# Tuning a minibinder against a bacterial amino-acid acetyltransferase

The starting design is an 85-residue minibinder, modelled with its first strand paired against a strand of a bacterial amino-acid acetyltransferase.

Target: MEEKSIFRDAEQADWPAIEALLQSAALPLDGARECLANFIVGEADGALCCVAGFEHYGRHGLLRSVAVSESMRGRGVGERLLDAIKFRANSHRISSLYLLTTTASHFFVSRGFTHIERVEVPIAVHASLEFKGVCPASANAMVAYLN

Starting binder: QARKYLTKKEIKEILKLAAKQFNSPDPEIDYYKRKGDIVYLAIEFKENGKTKYAAFVYDLKSKKLTKKKEFTPDEKYKMSPFIYQ

The predicted pose of the binder on its target:
């Protein structure tokens, strides 16, 4: 039996499940709840199975908190999740979506992200806690341009 | 107060209507946004083995489903304004 995820905007009541997903993926919680209005969740069989969000900096976004539950990995959920969050960011007139990653570069390259130097990330995005030490200095910066 | 998610029953009802009333075979909801009593949906379906997409609007009070527009896979991101209003 194949369980397809259905995407929707996150709501505050989702936070306990989002927190659990982020913790199980060893992702930072810092700042995530504050931008929950820009998060989406995927549901399968009545349970949250994935999450993604962005921080909003004018026409720029910082993609963060991308996690898929272990039981749903390898089923194309991650690809559909990235499509959904790009779809959401585009509706907010975000033209460029940035991220920092240490271990997932391959996944993002295959999904329309390219490497850039951290200095090339717009200065407004550097206000994020992720740039202020929440993500390691060794994390690679990447960008996707939305149209 | 007003929840942003759809219940399993509501999802089943929407899919049944999409399949029966709009000839959208094997429908699946990809994305939705609820705004009060109105739900904007992106529904994926198969037609002659090909994947197609359609933007629908569902009224939770009247239980009425309306198809707004179909999209090909190449047009997928053009659905965004119909979903995120």
């Amino acid at each position: 039996m194949e369980e397809k995820s259905i995407f929707r905007d996150a709501e505050q009541a989702d936070w306990p499940a989002i927190e659990a997903l982020l913790q199980s993926a060893a992702l930072p919680l810092d700042g995530a709840r504050e931008c929950l209005a820009n998060f989406i969740v995927g549901e399968a069989d009545g349970a949250l199975c994935c999450v993604a969000g962005f921080e909003h900096y004018g026409r720029h976004g910082l993609l963060r908190s991308v996690a898929v539950s272990e039981s749903m990995r390898g089923r194309g959920v991650g690809e559909r999740l990235l499509d959904a969050i790009k779809f959401r960011a585009n509706s907010h007139r975000i033209s460029s979506l940035y991220l920092l990653t240490t271990t997932a570069s391959h996944f993002f390259v295959s999904r329309g992200f390219t490497h850039i130097e951290r200095v090339e990330v717009p200065i407004a995005v550097h206000a994020s806690l992720e740039f202020k030490g929440v993500c390691p200095a060794s994390a690679n910066a990447m960008v996707a341009y939305l149209n | 107060q007003a929840r942003k998610y759809l219940t399993k029953k509501e999802i089943k009802e929407i899919l049944k209507l999409a399949a029966k009333q709009f000839n959208s075979p094997d429908p699946e909801i990809d994305y939705y946004k609820r705004k009060g009593d109105i739900v904007y949906l992106a529904i994926e379906f198969k037609e002659n083995g090909k994947t197609k997409y359609a933007a629908f609007v569902y009224d939770l009070k009247s239980k009425k489903l309306t198809k707004k527009k179909e999209f090909t896979p190449d047009e997928k991101y053009k659905m965004s304004p119909f979903i995120y209003q």

Binder D30 and Y32 form backbone hydrogen bonds with target F7, while binder I11, I29 and Y32 cover target I6. The binder's C-terminal loop rests on a target helix around F87. None of these binders has been made or tested; all structures and binding effects are predictions.

## 1. Y5Q + Y84R

Y5Q + Y84R is predicted to bind worse than the starting design. Binder Q5 keeps its contact with target R8 and adds hydrogen bonds to R8 and E11. However, binder R84 leaves the helix patch of target F87, R88 and S91 that tyrosine covered, perhaps repelled by R88.

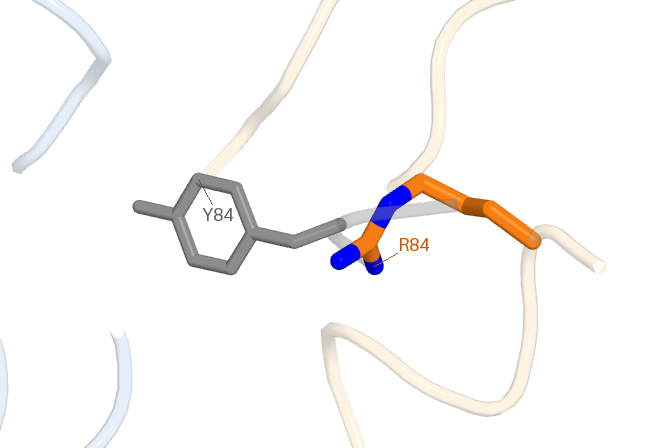
Y84R, with the old binder overlaid on the new pose, has the old side chain gray and the new orange; target residues, blue in close-ups, are too distant to appear. Here and below, any dashes link polar atoms that lie close in one sampled model; the text counts only contacts that most of the models share.

## 2. Y77G + M79E + Y84N

Predicted binding is weaker for Y77G + M79E + Y84N. All three original loop residues lie against target F87; none of their replacements holds a steady contact, and the binder shifts. Small or polar groups probably cover this aromatic ring poorly.

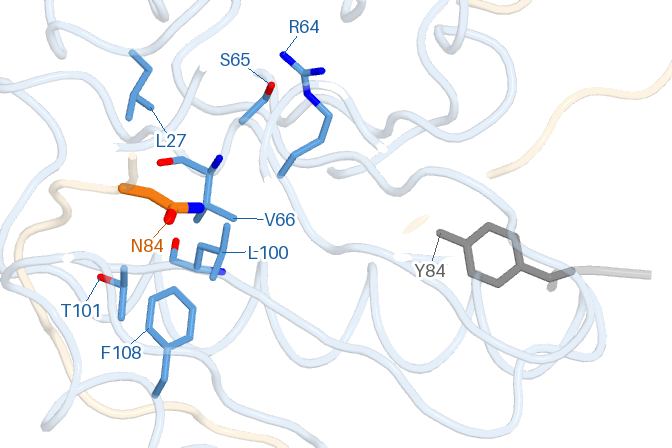
Y84N, with the old binder overlaid on the new pose, near target R64, L100 and F108.

## 3. E28P + Y31F + I83L

E28P + Y31F + I83L brings a large predicted loss. The original residues touch target K4, F7, A84 and F87, but the mutant has no reliable placement, so its contacts cannot be read. Proline, lacking a backbone NH, may disturb the binder's first strand.

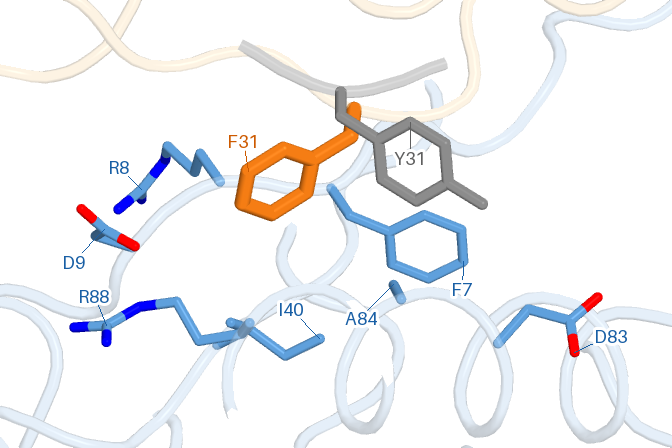
Y31F with target F7, I40 and A84.

## 4. I29V + Y31F

I29V + Y31F is expected to reduce affinity. Binder V29 still meets target I6, and binder F31 keeps target F7 and A84 while adding I40. These contacts do not explain the loss, though the smaller valine may fit less snugly.

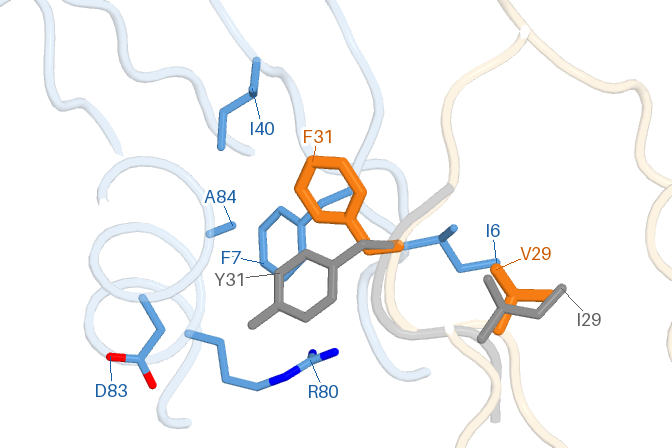
Y31F and I29V with target I6, F7, I40 and A84.

## 5. I29L + K33Q

The I29L + K33Q mutant is predicted to bind worse. In the first strand, binder Q33 avoids the like charge of target R88 but gives up the salt bridge to D9. Binder L29 stays on target I6, yet binder I11 loses that contact, and binder Y84 slips off target R88 and S91.

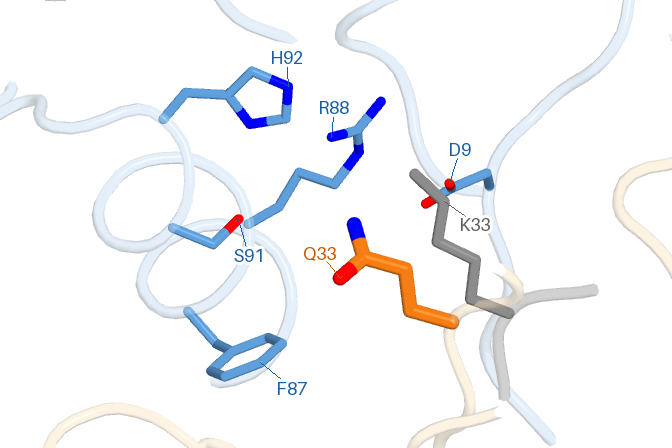
K33Q with target D9 and R88.

## 6. Y5R + F82Y

Y5R + F82Y gives a predicted gain and becomes the current lead. Binder R5 lies along target R8, as tyrosine does, and adds a salt bridge to E43 that may offset the like charges. Neither residue at binder position 82 makes steady contact here, while binder Y84 gains a hydrogen bond to target D9.

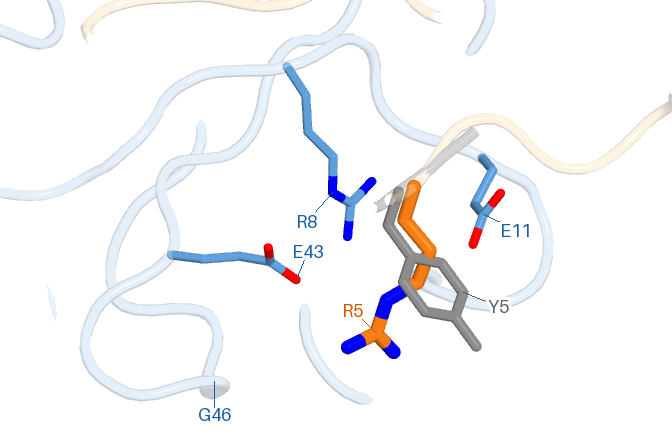
Y5R with target R8, E11 and E43.

## 7. R5H + E28S + Y84M

R5H + E28S + Y84M is expected to enhance affinity and is carried forward. Binder H5 stays on target R8 without arginine's full charge, trading the E43 bridge for a hydrogen bond to E11. Binder S28 replaces a salt bridge to target K4 with a hydrogen bond. Binder M84 loses the bond to target D9 but covers F87, R88 and S91, suggesting that a flexible nonpolar chain suits this patch.

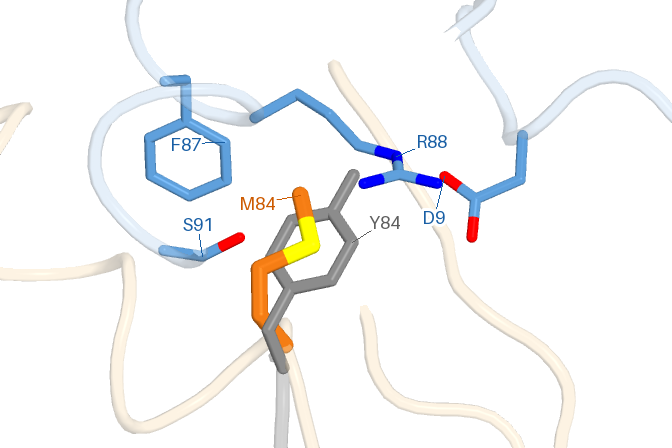
Y84M with target F87, R88 and S91.

## 8. I29F + D30A + K76N

Predicted binding is much weaker with I29F + D30A + K76N. Binder A30 loses aspartate's salt bridge to target R80 and its backbone hydrogen bond with F7. Alanine retains the necessary backbone atoms, so the strand has probably moved, perhaps to fit bulky binder F29 against target I6. Binder position 76 loses only glancing contacts.

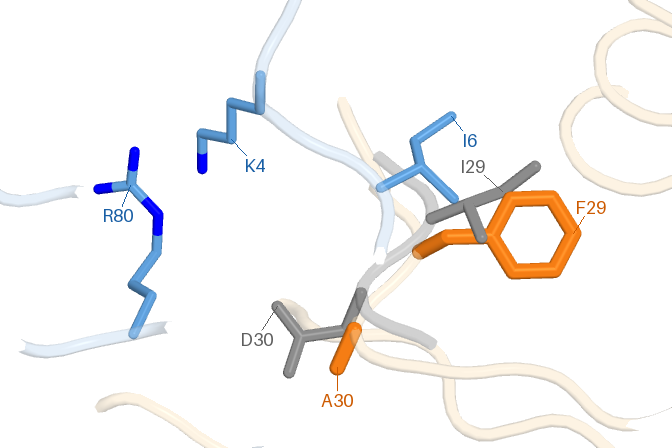
D30A and I29F with target K4, I6 and R80.

## 9. H5N + I29L + E44Y

H5N + I29L + E44Y is predicted to bind far worse. Binder N5 remains on target R8 and E11, and binder L29 on target I6. In the second strand, uncharged binder Y44 cannot replace glutamate's salt bridge to target K4. Binder K8 also loses its bridge to target D45.

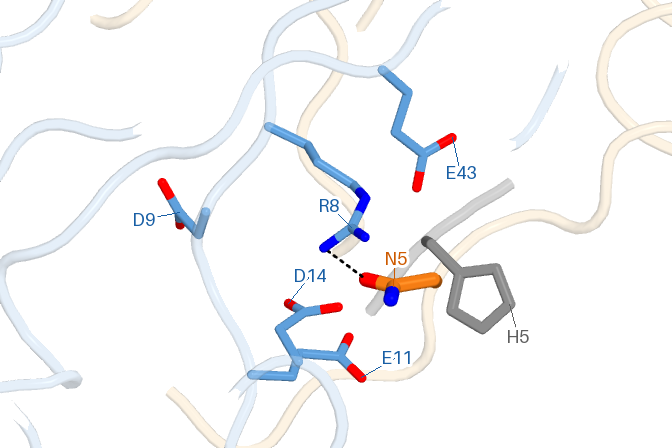
H5N with target R8 and E11.

## 10. D30N + Y31F + K76I

D30N + Y31F + K76I leaves predicted binding about the same, and the current lead stays. Binder N30 keeps the backbone pairing with target F7 but loses the R80 bridge. Binder F31 preserves tyrosine's packing without its hydrogen bond to target D9. Binder I76 settles on target F87, possibly compensating.

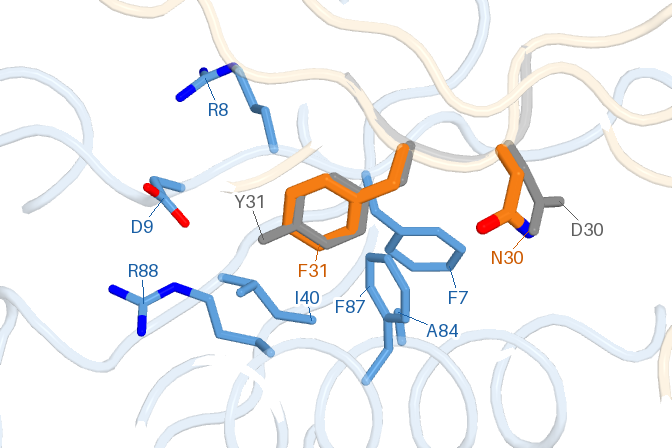
Y31F and D30N with target F7, D9, I40 and A84.

## 11. I29V + E44D

A predicted loss follows I29V + E44D. Binder V29 still touches target I6 and binder D44 still bridges to target K4, so the contacts offer no explanation. Each side chain is one carbon smaller, which may loosen the fit.

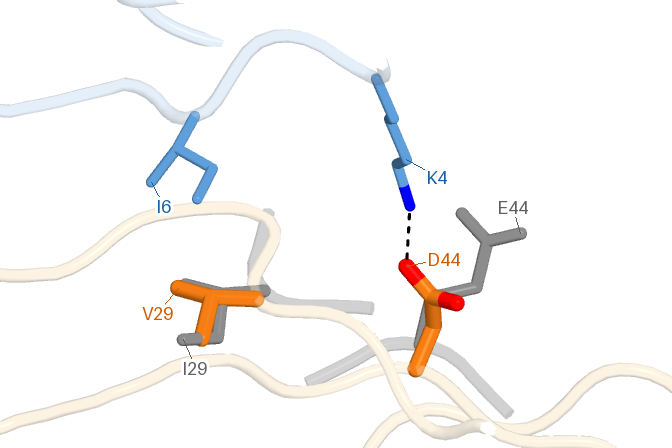
I29V and E44D with target K4 and I6.

## 12. I29R + Y77F

I29R + Y77F is expected to reduce affinity sharply. Binder F77 packs more fully than tyrosine, against target K86, F87, N90 and L146. But binder R29 abandons target I6, a poor partner for a charged group, and the bridges from binder D30 to target R80 and binder E44 to target K4 disappear.

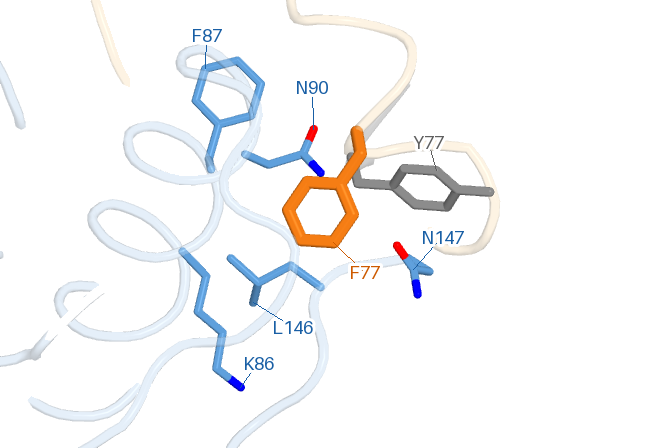
Y77F with target K86, F87, N90 and L146.

## 13. I11T + E44Y + I83E

For I11T + E44Y + I83E, predicted binding is weaker. Binder T11, in the first helix, leaves target I6, and binder E83 leaves target F87; both put polar groups where isoleucine covered a nonpolar surface. Binder Y44 only grazes the target and loses the bridge to its K4.

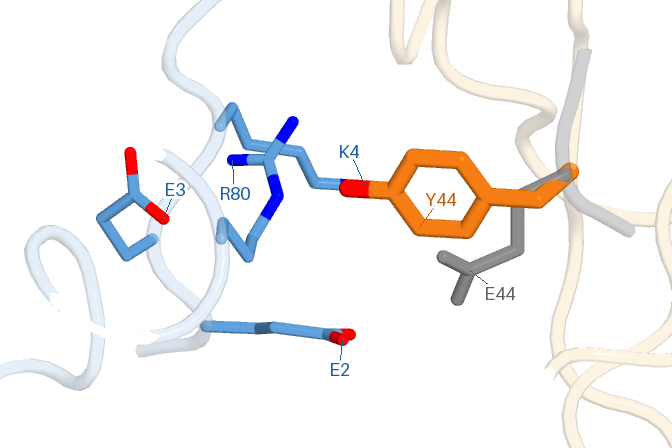
E44Y with target E2, E3, K4 and R80.

## 14. H5R + Y31M

H5R + Y31M is predicted to bind better and becomes the current lead. Binder R5 lies on target R8 and E11, without histidine's hydrogen bond. Binder M31 keeps target F7 and A84 but gives up R8, D9, I40 and F87. Binder Y82 now hydrogen-bonds to target D9, and binder D30 gains a backbone hydrogen bond with target R80. The slimmer methionine may let these neighbors settle closer.

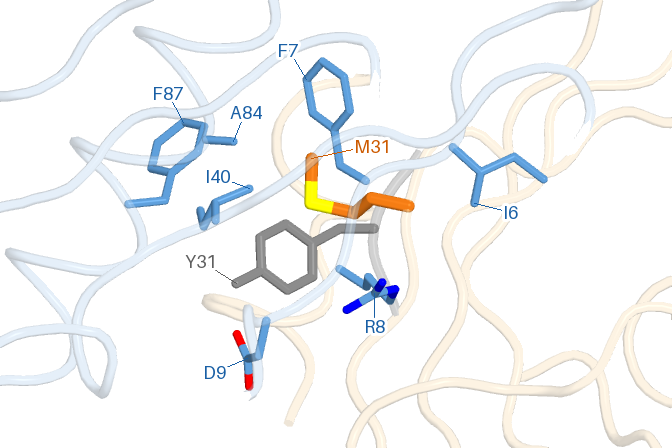
Y31M with target F7, D9, I40 and A84.

## 15. S28P + E44D

S28P + E44D produces a large predicted loss. Binder P28 touches target K4 more fully than serine, and binder D44 keeps its bridge to that lysine. The contacts leave the result unexplained, although, as in mutant 3, proline may strain the strand.

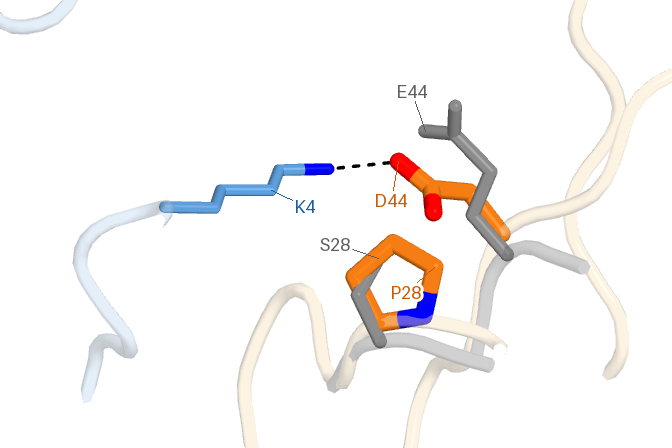
E44D and S28P with target K4.

## 16. R5G + M31R

The R5G + M31R mutant is predicted to bind much worse. Without a side chain, binder G5 only brushes target R8 and E11. Binder R31 keeps target F7 but loses A84, plausibly because charge suits this nonpolar spot poorly. The binder shifts, and its Y82 stops packing against target D9 and I40.

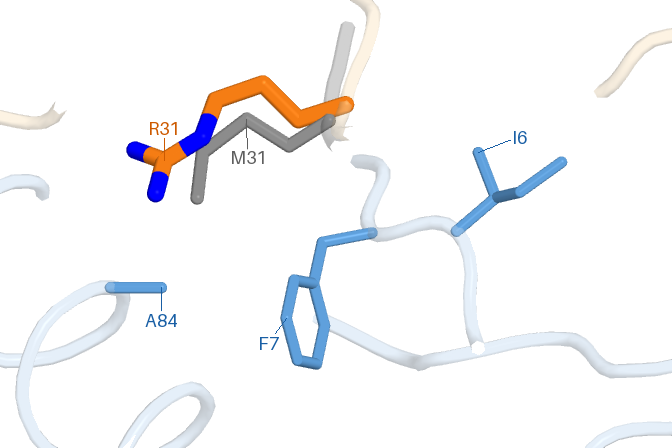
M31R with target I6, F7 and A84.

## 17. D30E + K78L

D30E + K78L is expected to reduce affinity greatly. Binder E30 keeps the bridges to target K4 and R80 and the pairing with F7, but loses the backbone hydrogen bond with R80. Binder Y82 also leaves target D9. Loop position 78 makes no steady contact before or after, so the longer acid is the likelier cause.

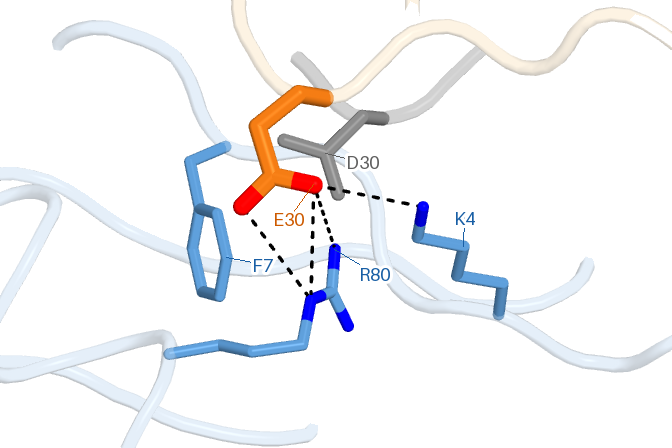
D30E with target K4, F7 and R80.

## What the predictions favor

The best design is mutant 14, which carries Y5R + E28S + Y31M + F82Y + Y84M and is predicted to bind far better than the start.

Final binder: QARKRLTKKEIKEILKLAAKQFNSPDPSIDMYKRKGDIVYLAIEFKENGKTKYAAFVYDLKSKKLTKKKEFTPDEKYKMSPYIMQ

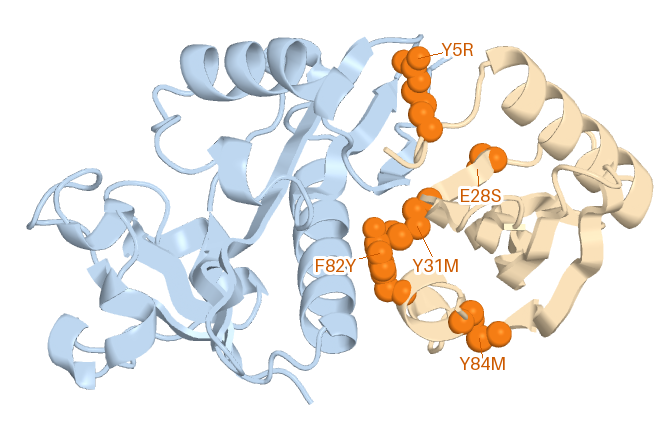
The final complex, with the target pale blue, the binder pale orange and the changed side chains as orange spheres.

Every mutant combines mutations, so individual preferences are inferences. The predictions favor backbone pairing from binder positions 30 and 32 to target F7, flanked by nonpolar packing: binder I11, I29 and Y32 on target I6, and binder M31 on target F7 and A84. Every mutant replacing I29 has weaker predicted binding.

Target F87 favors aromatic or nonpolar cover from binder Y77, Y82 and I83, with Y82 also hydrogen-bonding to target D9. Around this core, the predictions favor binder D30 facing target K4 and R80, binder E44 facing target K4, binder K33 facing target D9, and arginine or histidine at binder position 5 along target R8.

On the binder, they argue against proline at 28, glycine at 5, arginine at 29 or 31, a longer acid at 30, and small or charged replacements in the loop covering target F87.